The target is a DUF5615 domain-containing protein from the Patescibacteria group.

Target sequence: MKFIADENLGIRVPKYLKSLGFDIVAVKEIAQGRLDADILDIANKEQRILITLDKDFGELVFKQKLIHSGVILLRLKDESVENKEKVLLRELKSKKKFENKFTVISDPKKGRITSQ

Starting antibody Fv, numbered sequentially along each chain: VH: QVQLVQSGAEVKKPGSSVKVSCKASGGTLDDDAIGWVRQAPGQGLEWVGSVFLVLDVTNYARKFQGRVTITADKSSNIAYMELTSLRFEDTAVYYCARFLLGIYTVSDPDDDDPEEVWGQGTTVTVSS VL: QSALTQPPSASGSPGQSVTISCTGTYNDNGIYGDFSWYQQHAGKVPKLMIFEDSERPSGVPDRFSGSKSGNTASLTVSGLQAEDEADYYCSSIDTRNITLVFGGGTKLTVL

In silico complex, binder last:
């Protein structure tokens, strides 16, 4: 799986994941200051899954129906670099597939039971 | 355990409207996707539309575009589906379901099971 | 007409295997996402049996298996039991329009 990190992920998280052998590039390195629609287009042309904190990509995908190769939206209460690294590493090493999907990664819901 | 509890059965006249509610019990609707599916008597399952609460986006099946409105109120944990200009062929059981869609929410690191949950269904009868 | 085509009926004797197909209508830019399968007994709500083409939720017996080849998904029920008599629906996402699609359903009869 190939990834691209949106600007709002910063530089430390993609650098950490790259150091672990993930194929990930940062938008700051290739497309600084571009519109979200342009970022999504760049990601799709390279068949990269976009990782972002910006829920506005949801409008681009579902309302404007822009083509993508996958989007991971992080919605974490603890937005520290350490937590983002921990959560992303856990999910990206899992058996879950992220290609061509819009995936929301959130905190565990203590008051909610997943369907079991 | 999370459950979806729907409003009771309704009998409506042609040309009127119906609004079905779907309340989450034992949890919240925070980052949920709520889909609506109907089933006419003796017929198959048919998607009506969905609301993506995390994204504040709503999608409708083309067949229902212009007649359906799907909303949700996070503060009350209730999703709604309103269908207007009712016709006889709108007679069906209407289901709500969590995470029915291509949006995948990941919340439990040790559990790969889907979070999909269905409501009990609401019978809507359109009759003169 | 559903864009996902299933046979209207299927049947088997106890202990046999039955396979139900679900074929998407291909278009130039249309790609179906992951397939799911639902079981519905008469008067009951649908139950998710398979998701992500081949994954079983906890509590679904391993005699239910799913697979995908091209635009065709398959549900195989092995070791058929009387309680498997139900309607079965496939579903997928039309990725071009971001819409959920159900197949027309298959009535499985256990003879």

The structures and outcomes are all computed, so every statement about binding is a prediction rather than a measurement.

## Heavy-chain 103 and 113

What do heavy-chain I103Q and D113E, both in CDR-H3, do to the starting design? Predicted binding is essentially unchanged. Q103 gives up isoleucine's contact with target F62 and makes a backbone hydrogen bond to target F102. The pose shifts, and heavy-chain Y104 takes up contact with F62, perhaps compensating. Position 113 has no lasting contact either way. The starting design remains the parent.

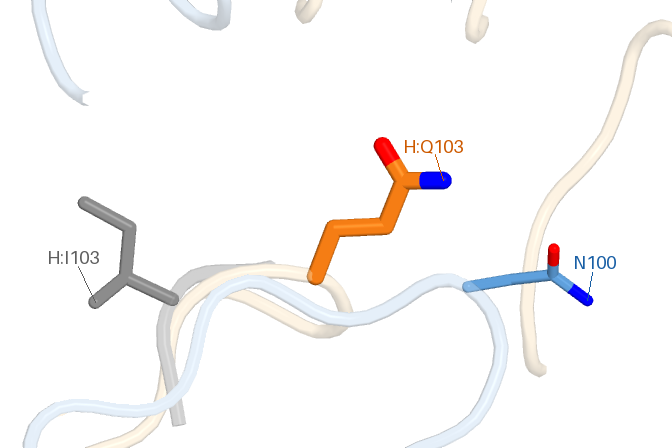
Heavy-chain I103Q near target N100, with the old binder laid onto the new pose, the old side chain gray, the new one orange and the target blue. In every panel, a dashed line is a polar contact in that particular model; a bond that most other predictions lack is treated as absent in the text.

## Heavy-chain 59 and 104

How does a variant with heavy-chain N59V and Y104Q fare? It is predicted to be neutral. V59, in CDR-H2, adds contact with target F62. Q104 trades tyrosine's packing against target K101 for hydrogen bonds to K97 and T103, while keeping the backbone bonds to F102 and V104. Neither replacement is kept.

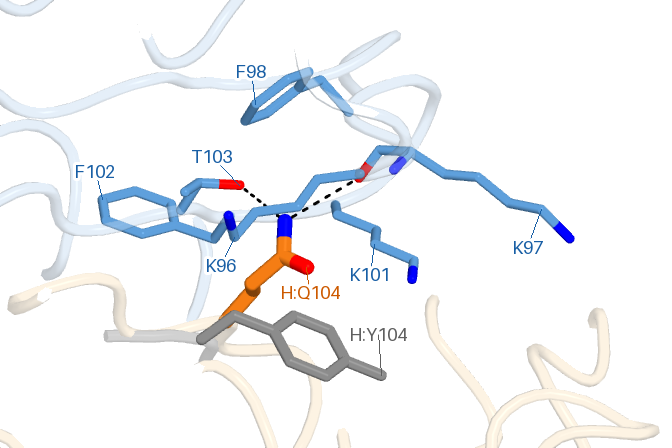
Heavy-chain Y104Q beside target K96, K97, F98, K101, F102 and T103.

## Heavy-chain 55 and light-chain 95

What follows from heavy-chain L55F with light-chain T95R? Predicted binding is improved. In CDR-H2, leucine already touches target G58, F62 and F102, and the larger ring also reaches K55 and L73, plausibly filling this mostly nonpolar patch better. In CDR-L3, R95 bonds to the target H68 backbone and rests against N100, where threonine had no steady contact. Either could contribute, and this variant becomes the parent.

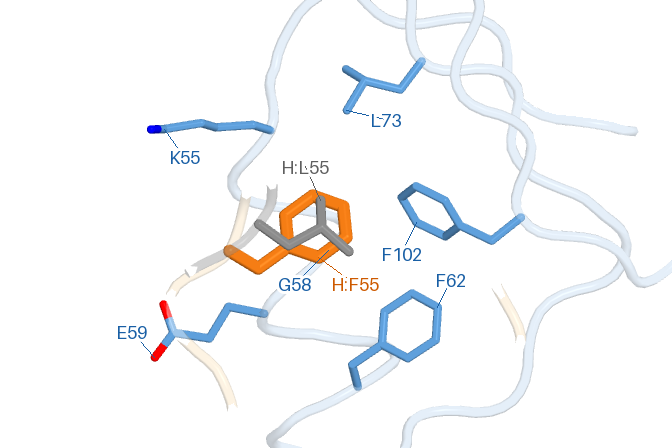
Heavy-chain L55F among target K55, G58, E59, F62, L73 and F102.

## Heavy-chain 107 and 109

What happens when CDR-H3 takes heavy-chain S107Y and P109L? The modelled interaction gets stronger. Serine only grazed the target, whereas Y107, in a shifted pose, lies against target K96, T103 and I105 and pairs its backbone with V104 and S106. Proline rested on target R90; L109 reaches L76, V87, D107 and P108. Leucine also has the backbone NH that proline lacks, which may permit its new bond to target S106. Both are carried forward.

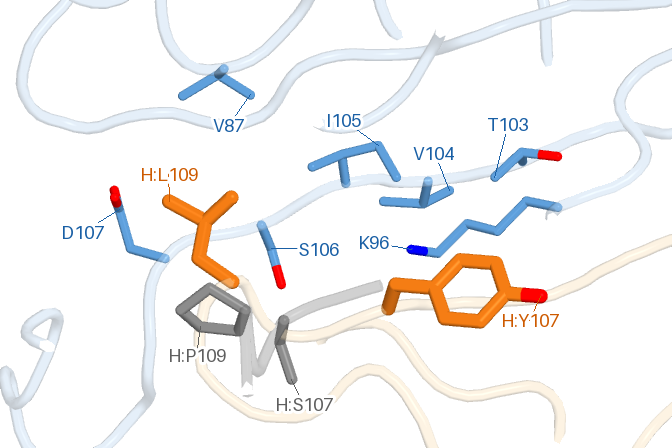
Heavy-chain P109L and S107Y with target V87, K96 and T103 through D107.

## Heavy-chain 107 and 108

Do heavy-chain Y107F and D108R alter the picture? Predicted binding stays about level. F107 loses target I105 but keeps K96, T103 and the backbone pairing, suggesting that the hydroxyl is dispensable. R108 exchanges aspartate's contact with target P108 for contact with K109 and a bond to the D107 backbone. The parent is retained.

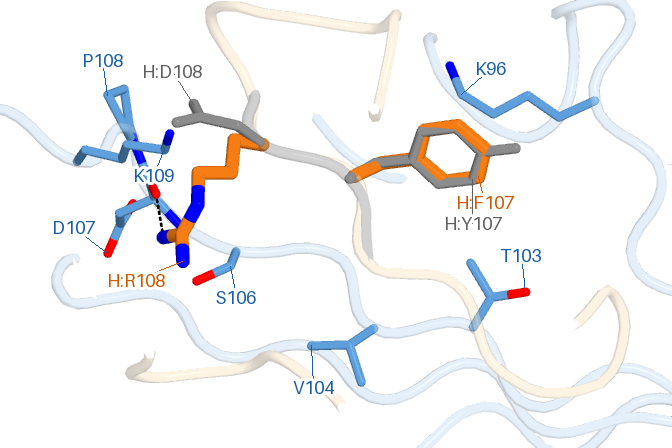
Heavy-chain Y107F and D108R near target K96, T103, V104 and S106 through K109.

## Heavy-chain 106 and 109

Where do heavy-chain V106I and L109Q leave the design? The variant is expected to be a weaker binder. I106 touches target V104 just as valine does. Q109 adds hydrogen bonds to target S106 and D107 but loses L76, so a polar amide may be a poor exchange for leucine beside this nonpolar spot. Both are dropped.

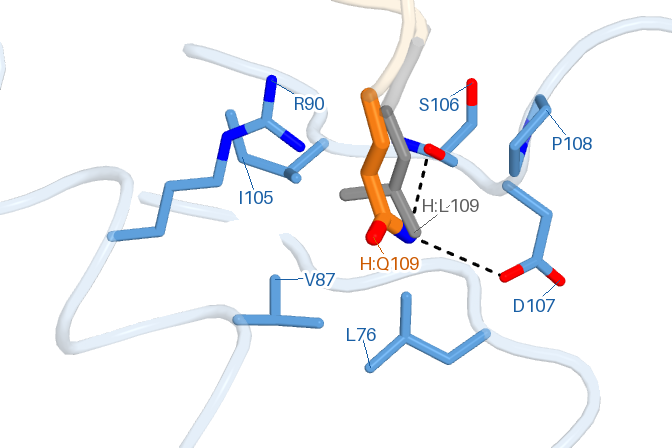
Heavy-chain L109Q with target L76, V87, R90 and I105 through P108.

## Heavy-chain 104 and 109

What about heavy-chain Y104T with L109I? This pair comes out behind in the prediction and is set aside. In the parent's pose, Y104 covers target F62, F102 and V104; threonine packs only against F62, though it bonds to the F102 backbone. I109 keeps target L76 and V87 but loses P108 and the hydrogen bond to R90. Either the missing ring or the altered branching could be responsible.

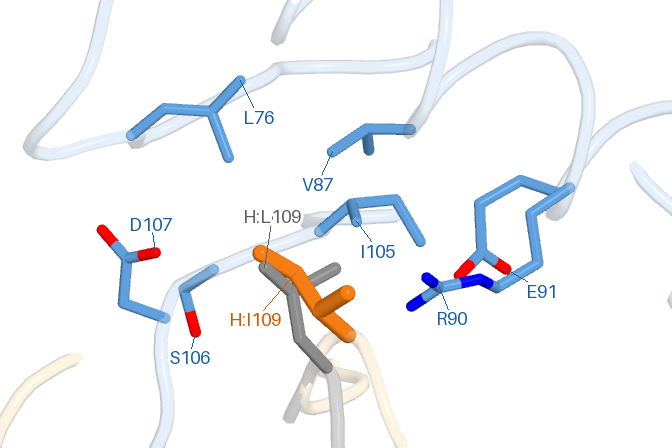
Heavy-chain L109I beside target L76, V87, R90, E91 and I105 through D107.

## Heavy-chain 55 and 107

How do heavy-chain F55L and Y107I compare with the parent? Predicted binding is greatly reduced. Returning to leucine gives up target K55 and L73, and the salt bridge from heavy-chain D112 to target R90 also disappears. I107 keeps tyrosine's partners and adds target F98. The contacts thus point more toward position 55, although losing both rings together prevents a firm assignment. The parent stands.

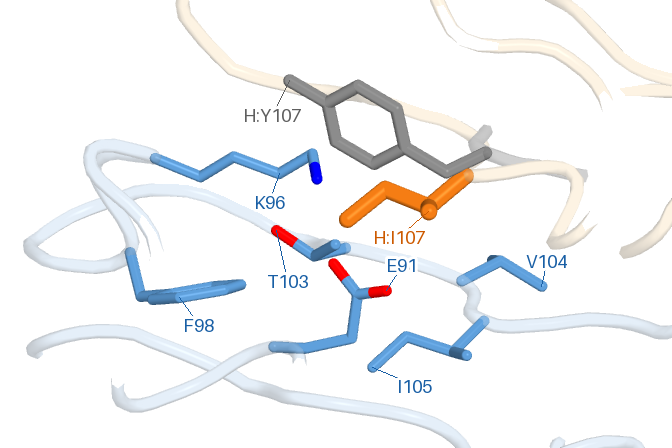
Heavy-chain Y107I among target E91, K96, F98, T103, V104 and I105.

## Heavy-chain 104 and light-chain 96

What is the effect of heavy-chain Y104S with light-chain R96G? The pair is predicted to be deleterious and is not kept. Serine still touches target F62 but no longer F102 or V104, and neighboring heavy-chain G102 and I103 lose their backbone bonds to the target. Light-chain R96 only brushed target K65, so the missing ring seems the likelier cause, though glycine could also loosen CDR-L3.

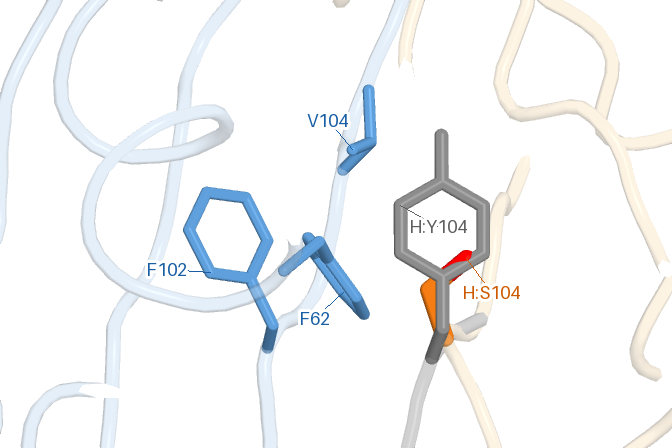
Heavy-chain Y104S facing target F62, F102 and V104.

## Heavy-chain 27 and light-chain 97

What do tyrosines bring to CDR-H1 and CDR-L3, through heavy-chain G27Y and light-chain N97Y? The prediction barely moves. Y27 merely skims target K109, which glycine did not reach, and Y97 skims K65 while losing the backbone hydrogen bond made with asparagine. Neither ring finds much surface to cover, and the parent stays.

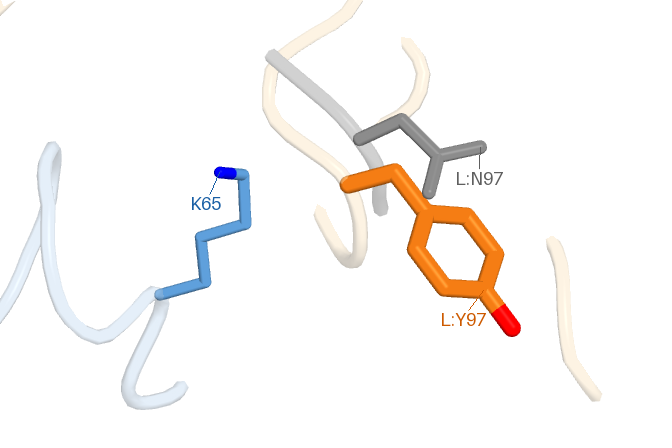
Light-chain N97Y next to target K65.

## Heavy-chain 105 and light-chain 95

How does the interface respond to heavy-chain T105P and light-chain R95T? The modelled interaction is about as strong as before. Proline loses the backbone bond to target F102, keeps the one to V104, and gains packing against K101 and T103. Light-chain 95 has no steady contact in either model, hinting that F55 mattered more than R95 when they arrived together. Neither replacement is adopted.

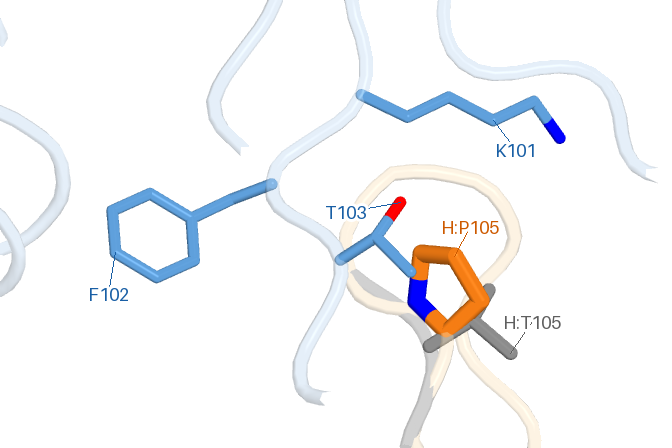
Heavy-chain T105P against target K101, F102 and T103.

## Heavy-chain 55 and light-chain 95 again

What results from heavy-chain F55M with light-chain R95Y? The modelled interaction gets weaker. Like leucine, methionine touches target G58, F62 and F102 but misses K55 and L73. Light-chain 95 stays out of steady contact, so the likeliest reading is that this patch prefers a broad ring to a flexible chain. The variant is discarded.

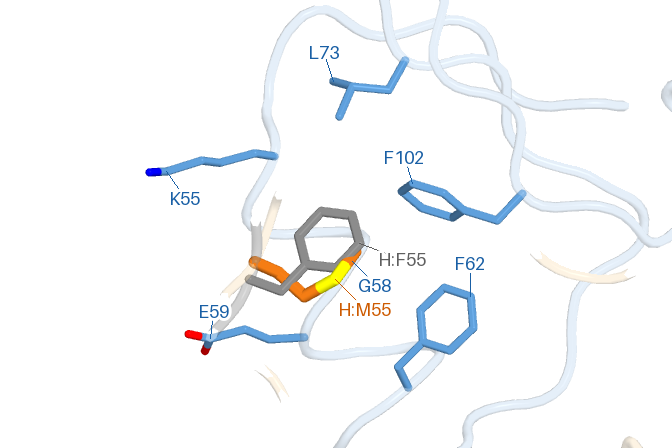
Heavy-chain F55M among target K55, G58, E59, F62, L73 and F102.

## Heavy-chain 52 and 109

What comes of heavy-chain F52V and L109Y? Predicted binding is reduced, so the parent is kept. In CDR-H2, F52 sits against target F62, which the shorter valine scarcely reaches. Y109 retains all of leucine's partners. Lost packing around F62 is the more visible explanation, but a cost from tyrosine's bulk cannot be excluded.

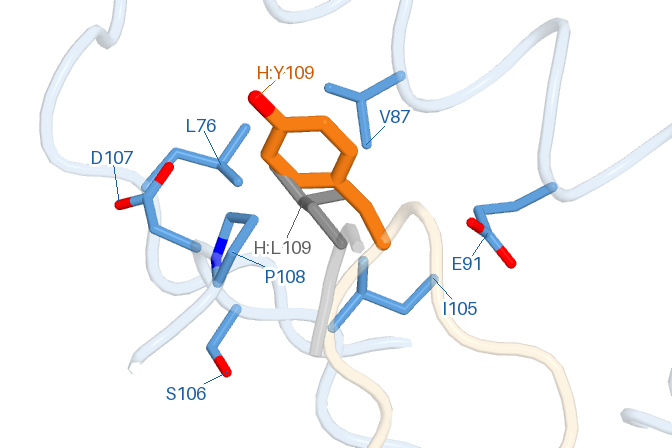
Heavy-chain L109Y with target L76, V87, E91 and I105 through P108.

## Heavy-chain 104 and 105

Do heavy-chain Y104F and T105D make a difference? Together they are predicted to be neutral. F104 covers target F62, F102 and V104 as tyrosine does, suggesting that the ring is what counts. D105 keeps the backbone pairing and adds a salt bridge to target K101, but heavy-chain G102 loses its bond to that lysine, possibly offsetting the gain. The parent carries on.

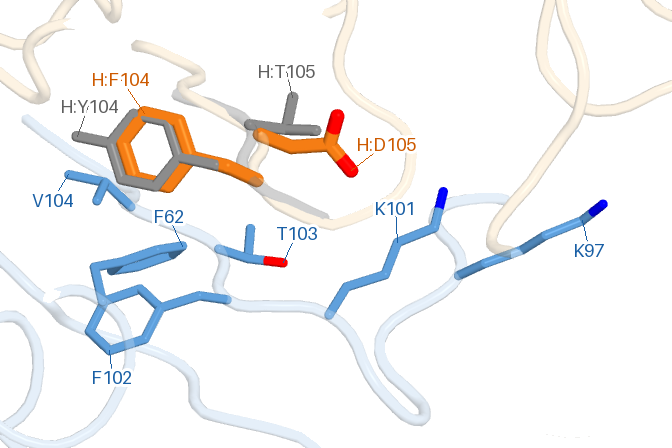
Heavy-chain T105D and Y104F near target F62, K97 and K101 through V104.

## Heavy-chain 54 and 108

What does a little extra length do, in heavy-chain V54L and D108E? The variant comes out ahead in the prediction. L54, in CDR-H2, keeps target R75 and exchanges K55 for nonpolar V104. E108 still touches target P108 and now forms a salt bridge with R112, presumably thanks to its longer reach. Their shares cannot be separated, and both enter the new parent.

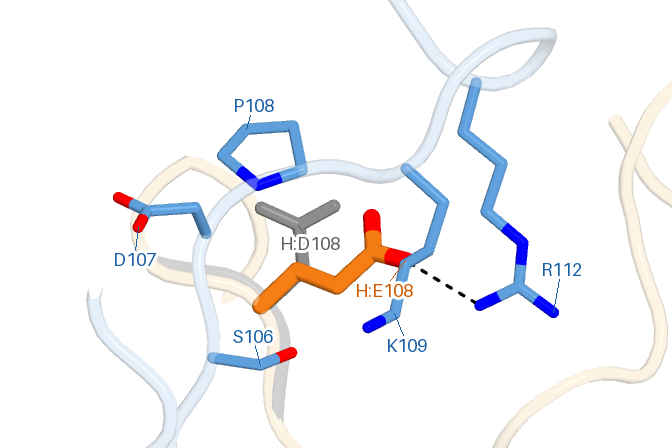
Heavy-chain D108E beside target S106 through K109 and R112.

## Heavy-chain 103 and light-chain 98

How does leucine compare with isoleucine, in heavy-chain I103L and light-chain I98L? Predicted binding is much the same. L103 loses target F62 but keeps its backbone bond to F102, while light-chain L98 preserves contact with F62 and K65. Both positions appear to tolerate the swap, and the parent is unchanged.

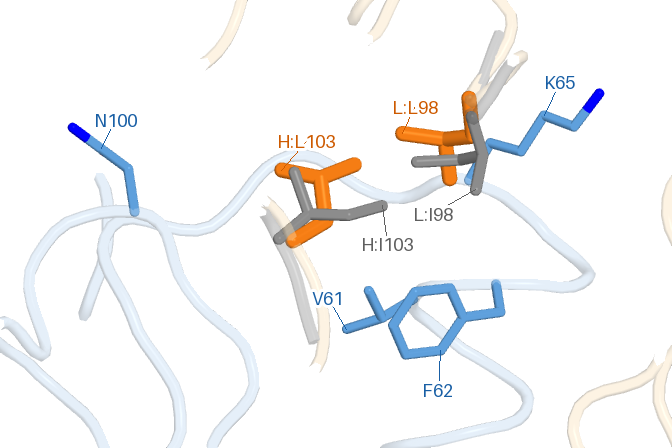
Heavy-chain I103L and light-chain I98L near target V61, F62, K65 and N100.

## The resulting design

Which design ranks best overall? It carries heavy-chain V54L, L55F, S107Y, D108E and P109L with light-chain T95R. It is expected to be a far stronger binder than the start, and its interface is modelled with confidence.

Final sequence: VH: QVQLVQSGAEVKKPGSSVKVSCKASGGTLDDDAIGWVRQAPGQGLEWVGSVFLLFDVTNYARKFQGRVTITADKSSNIAYMELTSLRFEDTAVYYCARFLLGIYTVYELDDDDPEEVWGQGTTVTVSS VL: QSALTQPPSASGSPGQSVTISCTGTYNDNGIYGDFSWYQQHAGKVPKLMIFEDSERPSGVPDRFSGSKSGNTASLTVSGLQAEDEADYYCSSIDRRNITLVFGGGTKLTVL

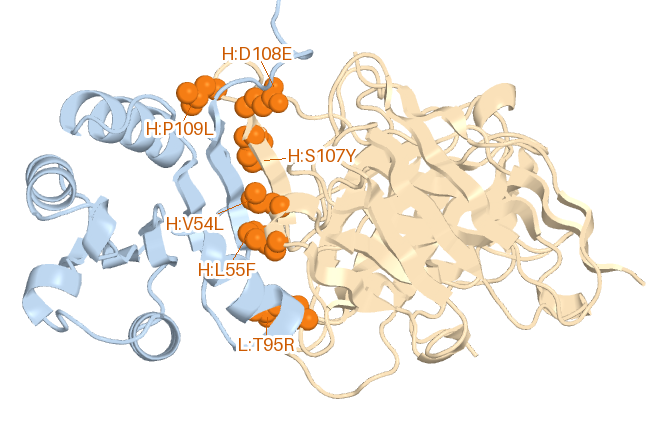
The final complex, with the target pale blue, the binder pale orange and side chains that differ from the start as orange spheres.

## What the target wants

What do the predictions favor? Since replacements came in pairs, individual preferences are inferences. The nonpolar surface around target F62, L73, F102 and V104 favors aromatic rings at heavy-chain 52, 55 and 104, with leucine alongside at 54. CDR-H3 pairs its backbone with the target strand from F102 to S106, ideally with tyrosine or phenylalanine at heavy-chain 107 and leucine at 109, toward target V87.

Around this core, the modelled acids meet basic target residues: heavy-chain D31 with R75 and K109, E108 with R112, and D112 with R90 and K96, plus light-chain D34 and E52 with K101.

The predictions argue against shrinking the rings at heavy-chain 52, 55 or 107, placing small polar residues at 104, or swapping leucine 109 for glutamine, isoleucine or tyrosine. They show no gain from peripheral rings that only skim the target, and extra hydrogen bonds do not reliably make up for lost nonpolar packing.